Designing a minibinder against a serine hydrolase domain-containing protein

A proline in a surface loop marked the middle of the site on this target, a serine hydrolase domain-containing protein. Next to it lay a histidine, and just before it ran a short helix with exposed alanines. The binder was a 64-residue miniprotein that faced this surface with its strands and loops.

Target sequence: MSIFSHDRGVLLLARGDELLVDRVAGVADEVTGAPCTSATRFQIASISKQMAAVAVLLLAERGTLRLTDPVVRWLPDPPPAWSGITLHHLLTHTSGLGHWEEHPAVDLVAPAEPDELLAAFAAVPPLFRPGAAWHYSSPGYVLLARTVERVTGRPYAEFLAEEVFAPLGMTDSFAGSGAGRPDVAVGHEGGRPVPSWDLATVSMGAGDVWCTGADLLTWLDVPRRGRLLGPSSVAAMIAPHAPTGRPGEAYGYGFFVGPLAGRRAVHHSGDNGGYKAFAAWLPEEDQRLVLLSNQAEVNPMAVTSVLDRATA

Starting binder sequence: MKIKSLEIFKFFDNIYTIFVEDEEGVHRFAIYYLDGEVEILNPQEEEYLEMVEEIFKEYIKEQE

Folding the sequences together gives this model.
């Protein structure tokens, strides 16, 4: 089954600097009939965690925070149960904080005041002591983005625009609400538009970035070419800090690290309401894979079958 | 501490992983190595820092 006969979005596959696959298909908005184009921006969902990780690493290089800092240093009125959680634990998903399943009272589509959101996260005790296990936590990455705001005194979306996207030339990328932005794709389920998750508060740092396919391909040059960061920070970002429980797979800072279609890769998928995304760099053959879709039914991992064709 | 097992792997260019098993469990260290310089990439307790660096430097010397 062709991934794009039923999907709406973008598929890019590069080897070195050569594009092997460059596909755009479907409609950006089923109500208006606006087509997807190379300029269409999609929510990249949890791939956004990579941008949060780079923001934290930039501040660590500047000496304005340390990865060993307890997160409670940077939060107003934190619960005592979080006193042992460091920024490193949040980056690697080893903090013991729950994910959205452990927080069913959090409404992903509604904006939330920062203190109310913090209280909602704190209402569930940590699942384990910091460093003791691995459990994926978008709330943990929301705390990282709040830390960036506290350290810099700047809105997180503004920090990303000025310190991350602009220096990389990612001129079509941004964080936060898509409202009023040109060329944004609407998310769909069953061919119908669905409400966006709140990207300015609830998903900030965890799932809040929008990219074109070309910008997300450029983003992969951060680990691939060592952009923005010094060499040891790049190495730390893609280092296998914690096993995820899947064979050969670990988590770095915002990256899954391990096998993809039998090859070493750094990668991440994204799944917000109505959006699916996938980005990977496979260093052995210098391949980059980008999938963006505004359809909830897309399985982003099914796209890895294109990698078999490229190795021929 | 009493080391029960030790494994070292090259993971990516200039990135190595060290697993040390002692009485308290398995400890994982990520190492950046370039041109004789060693940097431990993940935060560690001070008691492990000098030990891990010595272990890695001996490993690299044996590879050459």
């Amino acid at each position: 089954m062709s991934i794009f006969s039923h999907d709406r979005g973008v598929l890019l596959l590069a080897r070195g600097d050569e594009l092997l696959v460059d596909r755009v298909a479907g409609v950006a908005d089923e109500v208006t009939g606006a087509p997807c184009t190379s300029a269409t921006r999609f929510q990249i969902a949890s791939i956004s965690k990579q941008m949060a990780a780079v923001a934290v690493l930039l501040l660590a290089e500047r000496g304005t925070l340390r990865l060993t800092d307890p997160v409670v240093r940077w939060l107003p009125d934190p619960p005592p149960a979080w006193s042992g959680i460091t920024l490193h634990h949040l980056l690697t998903h080893t903090s013991g904080l729950g994910h959205w399943e452990e927080h069913p009272a959090v409404d992903l589509v509604a904006p939330a005041e920062p203190d109310e959101l913090l209280a909602a996260f704190a209402a569930v005790p940590p699942l384990f002591r910091p460093g003791a296990a691995w459990h994926y936590s978008s709330p943990g990455y929301v705390l990282l983005a709040r830390t960036v705001e506290r350290v810099t005194g700047r809105p997180y979306a503004e920090f990303l625009a000025e310190e991350v996207f602009a220096p990389l030339g990612m001129t079509d990328s941004f964080a936060g609400s898509g409202a009023g932005r040109p060329d944004v794709a609407v998310g769909h389920e069953g061919g119908r538009p669905v409400p966006s998750w709140d990207l300015a508060t609830v998903s900030m740092g965890a799932g809040d970035v929008w990219c074109t396919g070309a910008d997300l391909l450029t983003w992969l040059d951060v680990p691939r070419r060592g952009r923005l960061l010094g060499p040891s920070s790049v190495a730390a970002m893609i280092a296998p800090h914690a096993p995820t429980g899947r064979p050969g797979e670990a988590y770095g800072y915002g990256f899954f690290v391990g096998p993809l279609a039998g090859r070493r890769a750094v990668h991440h998928s994204g799944d917000n309401g109505g959006y699916k995304a996938f980005a990977a760099w496979l260093p052995e053959e210098d391949q980059r894979l980008v999938l963006l879709s505004n359809q909830a039914e897309v399985n982003p991992m099914a796209v890895t079958s294109v990698l078999d064709r490229a190795t021929a | 501490m009493k080391i029960k097992s030790l494994e070292i792997f090259k993971f990516f260019d200039n990135i190595y992983t060290i697993f040390v098993e002692d009485e308290e469990g398995v400890h994982r260290f990520a190492i950046y190595y370039l041109d004789g310089e060693v940097e431990i990439l993940n935060p560690q307790e001070e008691e492990y820092l000098e030990m891990v660096e010595e272990i890695f430097k001996e490993y690299i010397k044996e590879q050459e």

All structures and effects on binding described here came from calculation, with no experiment behind them.

In the starting model, binder Phe11 lay against that proline, target Pro240, and against Val257, while its backbone hydrogen-bonded to target Arg264. Binder Phe12 sat among target Ile238, Val257, Arg264, Val266 and Pro283. Binder Ile15, Tyr32, Glu39 and Leu41 lined the target helix around Ser232 and Ala235. Binder Arg28 hydrogen-bonded to the backbone of Pro240, and binder Pro43 rested on target Thr68 and His88. Each candidate was made from the incumbent, the best design up to that point.

1. F9Y was predicted to be harmless, though no improvement, so the starting design remained the incumbent. Binder Phe9, on the first strand, had no lasting contact with the target. The candidate could not be placed reliably on the target, which left any role of the added hydroxyl unknown.

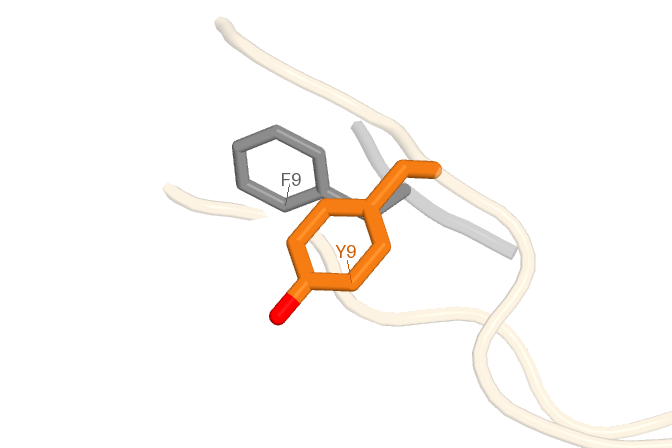
The F9Y edit, with no target residue near enough to draw; close-ups show the old side chain in gray, the new one in orange and target residues in blue. Only one of the repeated predictions is pictured each time, with dashes for its possible hydrogen bonds; a bond that most other predictions lack is treated as absent in the text.

2. F11W, A30L and N42T together were inferior by the score and were dropped. Binder Phe11 had covered target Pro240 and Val257, whereas binder Ala30, on the third strand, and Asn42, in a loop, only grazed the area around target His241. The larger side chains at 11 and 30 may have crowded the target loop, but no dependable model of the complex emerged, and no single edit could be blamed.

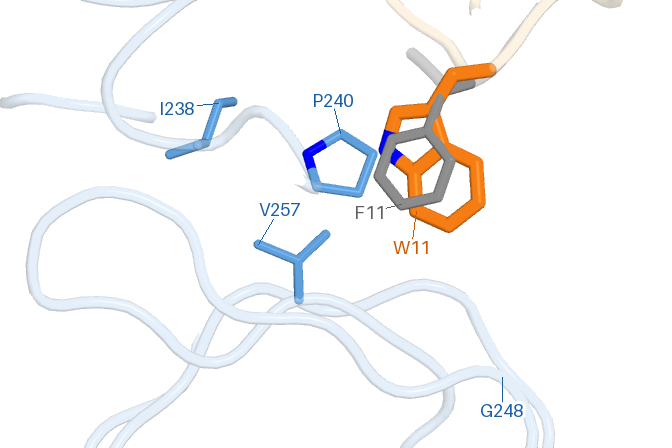
The F11W edit with target Ile238, Pro240, Gly248 and Val257.

3. L41R was predicted to be harmful and was not kept. Binder Leu41 had reached from a loop onto target Ser232, Ala235 and Ala236. The arginine's contacts were uncertain, but a patch made largely of alanine methyl groups plausibly suited a compact hydrocarbon better than a long, charged side chain.

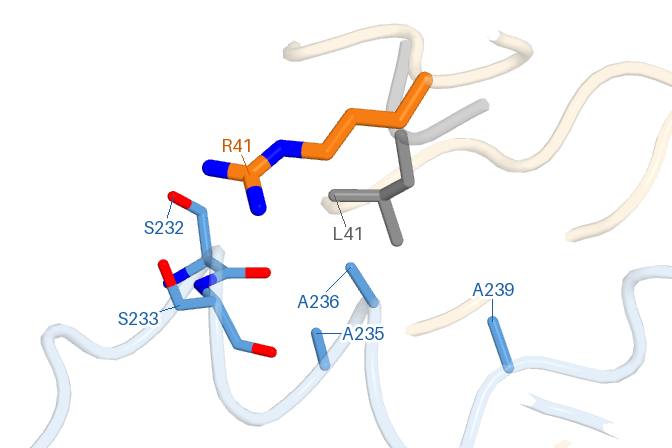
The L41R edit, laid onto the earlier design's pose, with target Ser232, Ala235, Ala236 and Ala239.

4. The candidate with F11W, I15L and L41Y was inferior to the incumbent by the score. All three binder positions had made nonpolar contacts, with Ile15, on the second strand, touching target Ala235, Ile238 and Ala239. Changing their size or branching may have spoiled the fit, although the candidate's placement was too uncertain to show how.

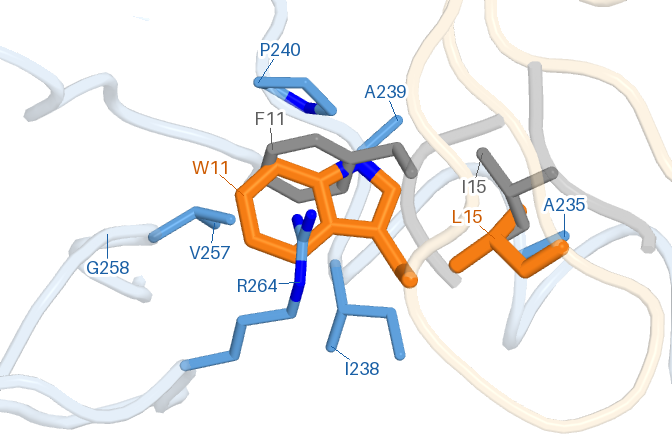
The F11W and I15L edits with target Ala235, Ile238, Ala239, Pro240, Val257 and Arg264.

5. R28Y, Y32Q and P43L were harmful in the prediction, and the incumbent stood. Besides its bond to the target backbone, binder Arg28 had leaned on target His241 and Pro243; binder Tyr32 had covered target Ala235, and binder Pro43 had met target Thr68 and His88. No trustworthy arrangement was found for the candidate. The loss of the arginine's hydrogen bond, the ring at 32 or the proline's rigidity could each have mattered.

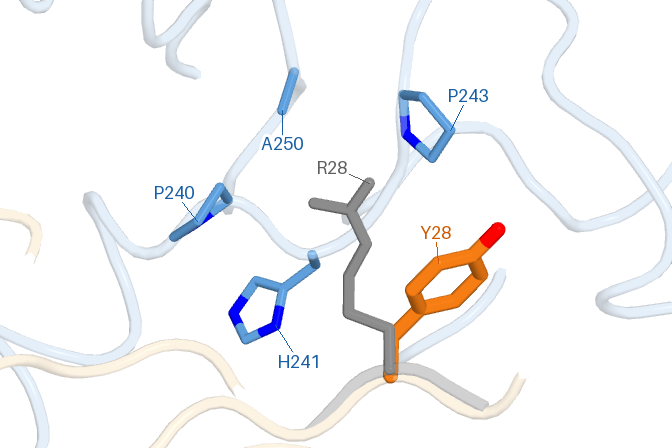
The R28Y edit, laid onto the earlier design's pose, with target Pro240, His241, Pro243 and Ala250.

6. Pairing E39K with L41F gave a candidate that was inferior by the score and was set aside. Binder Glu39, on the fourth strand, had hydrogen-bonded to target Ser232, beside the patch under binder Leu41. Lysine could not accept a hydrogen bond as glutamate could, and phenylalanine added bulk, but with the binder's position unresolved both explanations remained guesses.

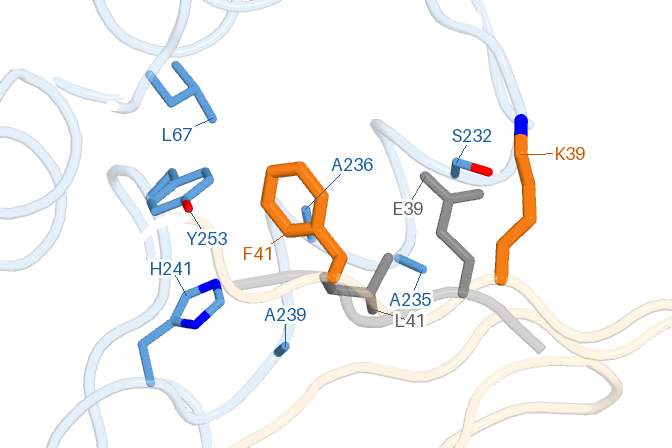
The L41F and E39K edits with target Ser232, Ala235, Ala236, Ala239 and neighbors.

7. A30N was far superior by the score, and this candidate became the incumbent. Binder Ala30 had only brushed target Ala239 and His241. Asn30 settled against target Ala239 and Pro240 and hydrogen-bonded to both the Pro240 backbone and His241. The edit stood alone, so the gain belonged to it. The likely reason was that a short amide filled the gap while supplying partners for the exposed polar groups of the target loop.

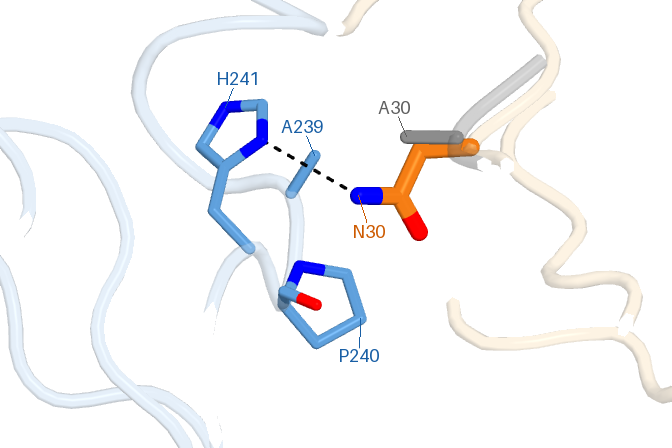
The A30N edit with target Ala239, Pro240 and His241.

8. K10F was predicted to be harmful and was discarded. At this position on the binder's first strand, lysine and phenylalanine alike barely reached target Arg264. Nearby, binder Phe12 lost its contact with target Val266, suggesting a small shift of the strand, but the contacts of the edited residue offered no explanation.

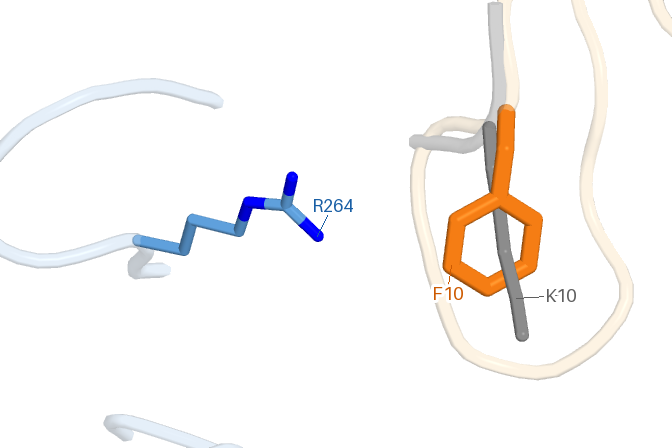
The K10F edit with target Arg264.

9. F11E proved inferior by the score, so the phenylalanine stayed. Binder Glu11 still touched target Pro240 and made a backbone hydrogen bond to target Arg264, but it no longer reached Val257. In addition, binder Asn30 lost both its hydrogen bonds, and binder Arg28 came away from target His241. A carboxylate was probably a poor cover for this nonpolar patch, and the ring may also have steadied the neighboring contacts.

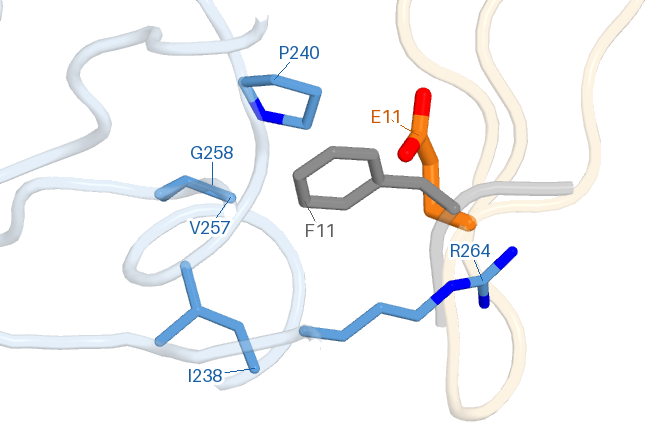
The F11E edit with target Ile238, Pro240, Val257, Gly258 and Arg264.

10. Y32F with E50P was predicted to be helpful, and both edits were carried forward. Binder Phe32 lay on target Pro231, Ser232 and Ala235, just as the incumbent's tyrosine had, so the hydroxyl appeared dispensable. Position 50, in the binder's helix, made no stable target contact before or after. Binder Asn30 even lost its bond to target His241. The contacts therefore did not account for the gain, and neither edit could be credited alone.

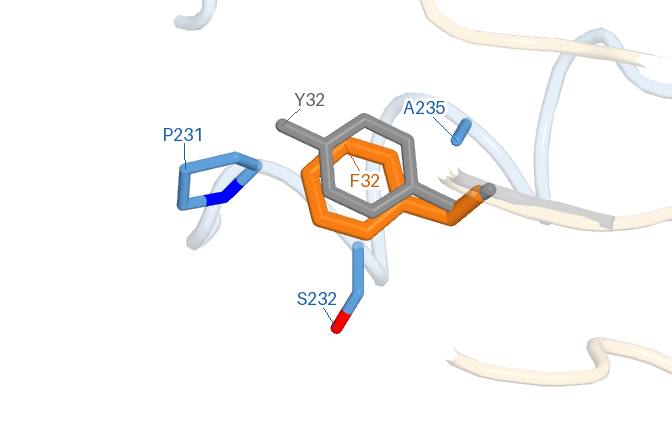
The Y32F edit with target Pro231, Ser232 and Ala235.

11. N30M and Q44H made a candidate far inferior by the score, and neither was kept. Binder Met30 retained the contacts with target Ala239 and Pro240, but its side chain could not donate the hydrogen bond to the Pro240 backbone. In the binder loop, Gln44 had skimmed target Thr68, Thr86 and His88, whereas His44 held no consistent contact. Binder Phe12 also parted from target Arg264. In light of candidate 7, the missing hydrogen bond was the leading suspect, though the two edits were not separated.

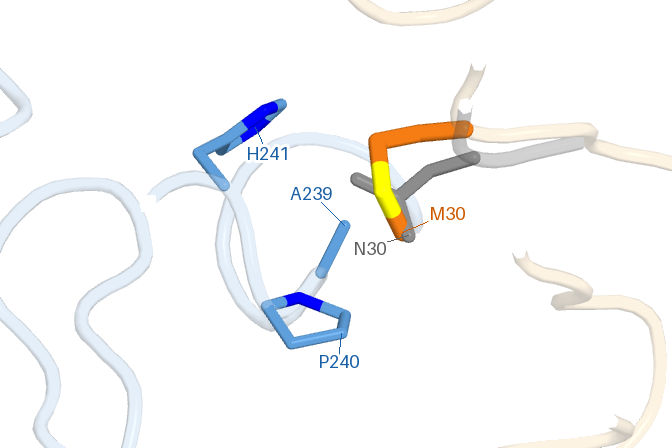
The N30M edit with target Ala239, Pro240 and His241.

12. L49H was superior by the score and gave the new incumbent. Neither leucine nor histidine at this position in the binder's helix engaged the target steadily. The contacts left the result unexplained, and an effect through the binder's own fold was only a possibility.

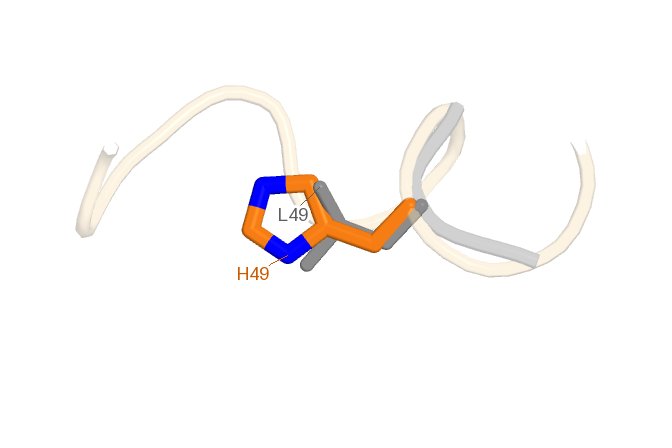
The L49H edit, with no target residue close enough to be drawn.

13. F9Y, D13I and I15V were jointly predicted to be harmful, leaving the incumbent unchanged. Binder positions 9 and 13 had no persistent target contact in either form. Binder Ile15 had spanned target Ala235 and Ile238, but Val15, one carbon smaller, reached only Ala235. That lost contact was the most visible possible cause, although I15V was never tried alone.

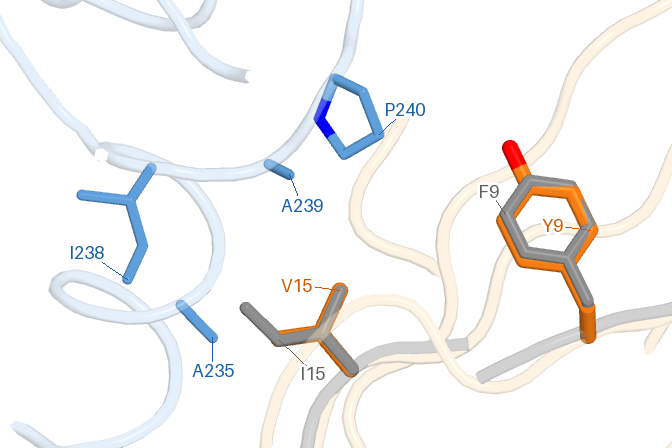
The I15V and F9Y edits with target Ala235, Ile238, Ala239 and Pro240.

14. The combination of F9Y, N42D and Q44D was superior by the score, and all three edits entered the incumbent. Binder Asp42 hydrogen-bonded to target His241, where the incumbent's asparagine had held no stable contact. Binder Gln44 had by then been bonding to target Thr86 and His89; Asp44 gave up Thr86 but kept the bond to His89 and also rested against it. Binder Leu34 gained a contact with target Pro231, while binder Tyr9 stayed out of the interface. Carboxylates, as good acceptors for histidine NH groups, offered a plausible explanation, but the credit went to the set.

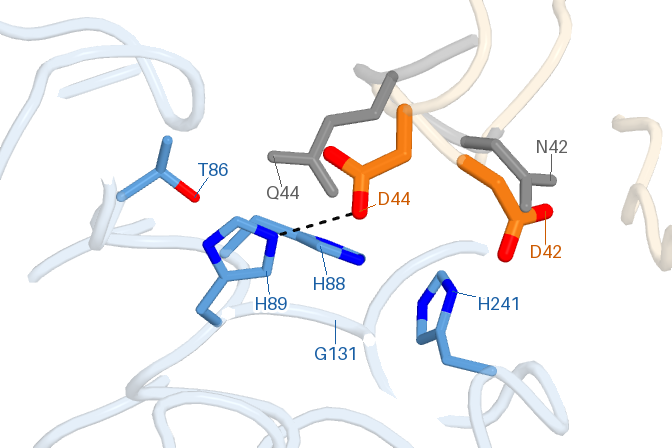
The Q44D and N42D edits with target Thr86, His88, His89, Gly131 and His241.

15. F11D was predicted to be harmful and was rejected. Binder Asp11 kept the contact with target Pro240 and the backbone bond to target Arg264 but lost Val257, and binder Asn30 no longer bonded to the Pro240 backbone. This echoed the glutamate of candidate 9 and supported the inference that the ring both covered Val257 and helped hold Asn30 in place.

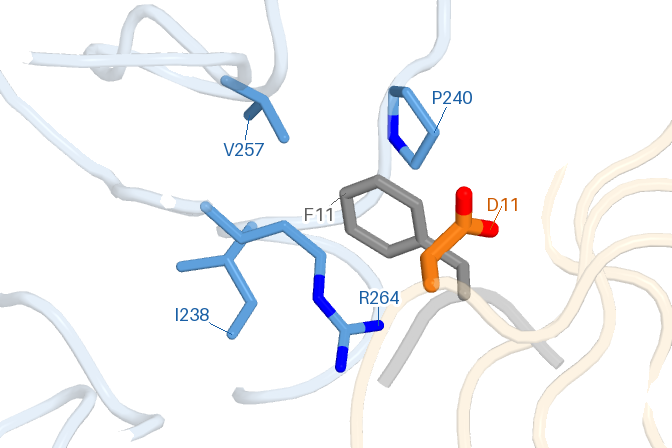
The F11D edit with target Ile238, Pro240, Val257 and Arg264.

16. D13I came out about level with the incumbent by the score and was not adopted. This binder loop position had no regular target contact as either aspartate or isoleucine, which was probably why so large a change in chemistry mattered so little.

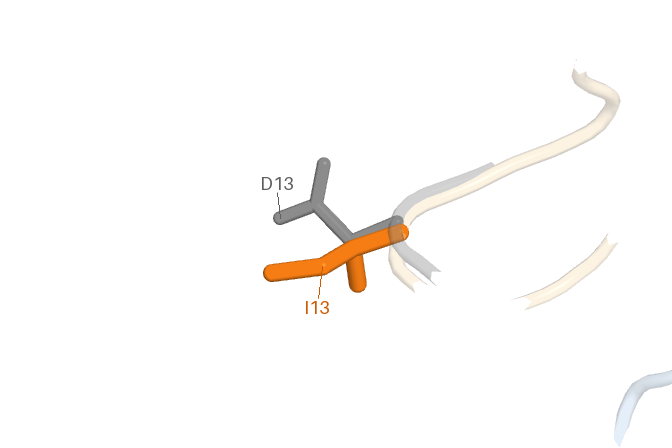
The D13I edit, with no target residue near enough to appear.

The best design overall was candidate 14, which carried F9Y, A30N, Y32F, N42D, Q44D, L49H and E50P. It was far superior to the start by the score, and its interface was predicted with confidence.

Final binder sequence: MKIKSLEIYKFFDNIYTIFVEDEEGVHRFNIFYLDGEVEILDPDEEEYHPMVEEIFKEYIKEQE

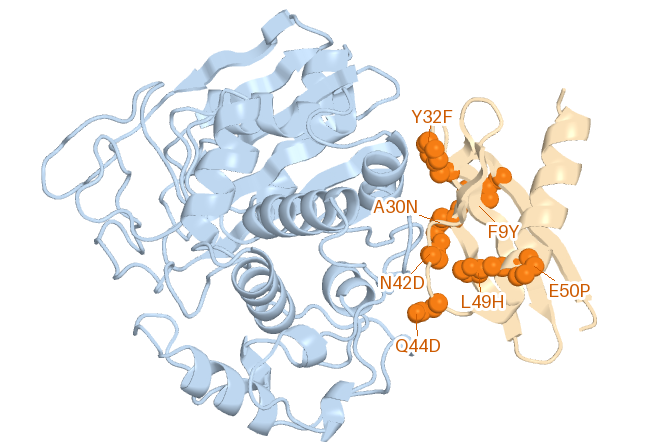
The whole final complex, with the target in pale blue, the binder in pale orange and the side chains that differ from the start as orange spheres.

The predictions most clearly favored a short hydrogen-bond donor, asparagine, at binder position 30, facing the backbone of target Pro240 alongside binder Arg28. Around it they favored nonpolar cover: binder Phe11 and Phe12 over target Pro240, Val257, Ile238 and Pro283, and binder Ile15, Phe32, Leu34 and Leu41 along the target helix, with binder Glu39 bonding to target Ser232. On the evidence of a combined change, they also favored aspartates at binder positions 42 and 44, facing target His241 and His89.

The predictions argued against an acid at binder position 11, arginine at 41 and phenylalanine at 10. Less certainly, because these edits came in groups, they also disfavored methionine or leucine at 30, valine or leucine at 15, tryptophan at 11 and aromatic rings at 41.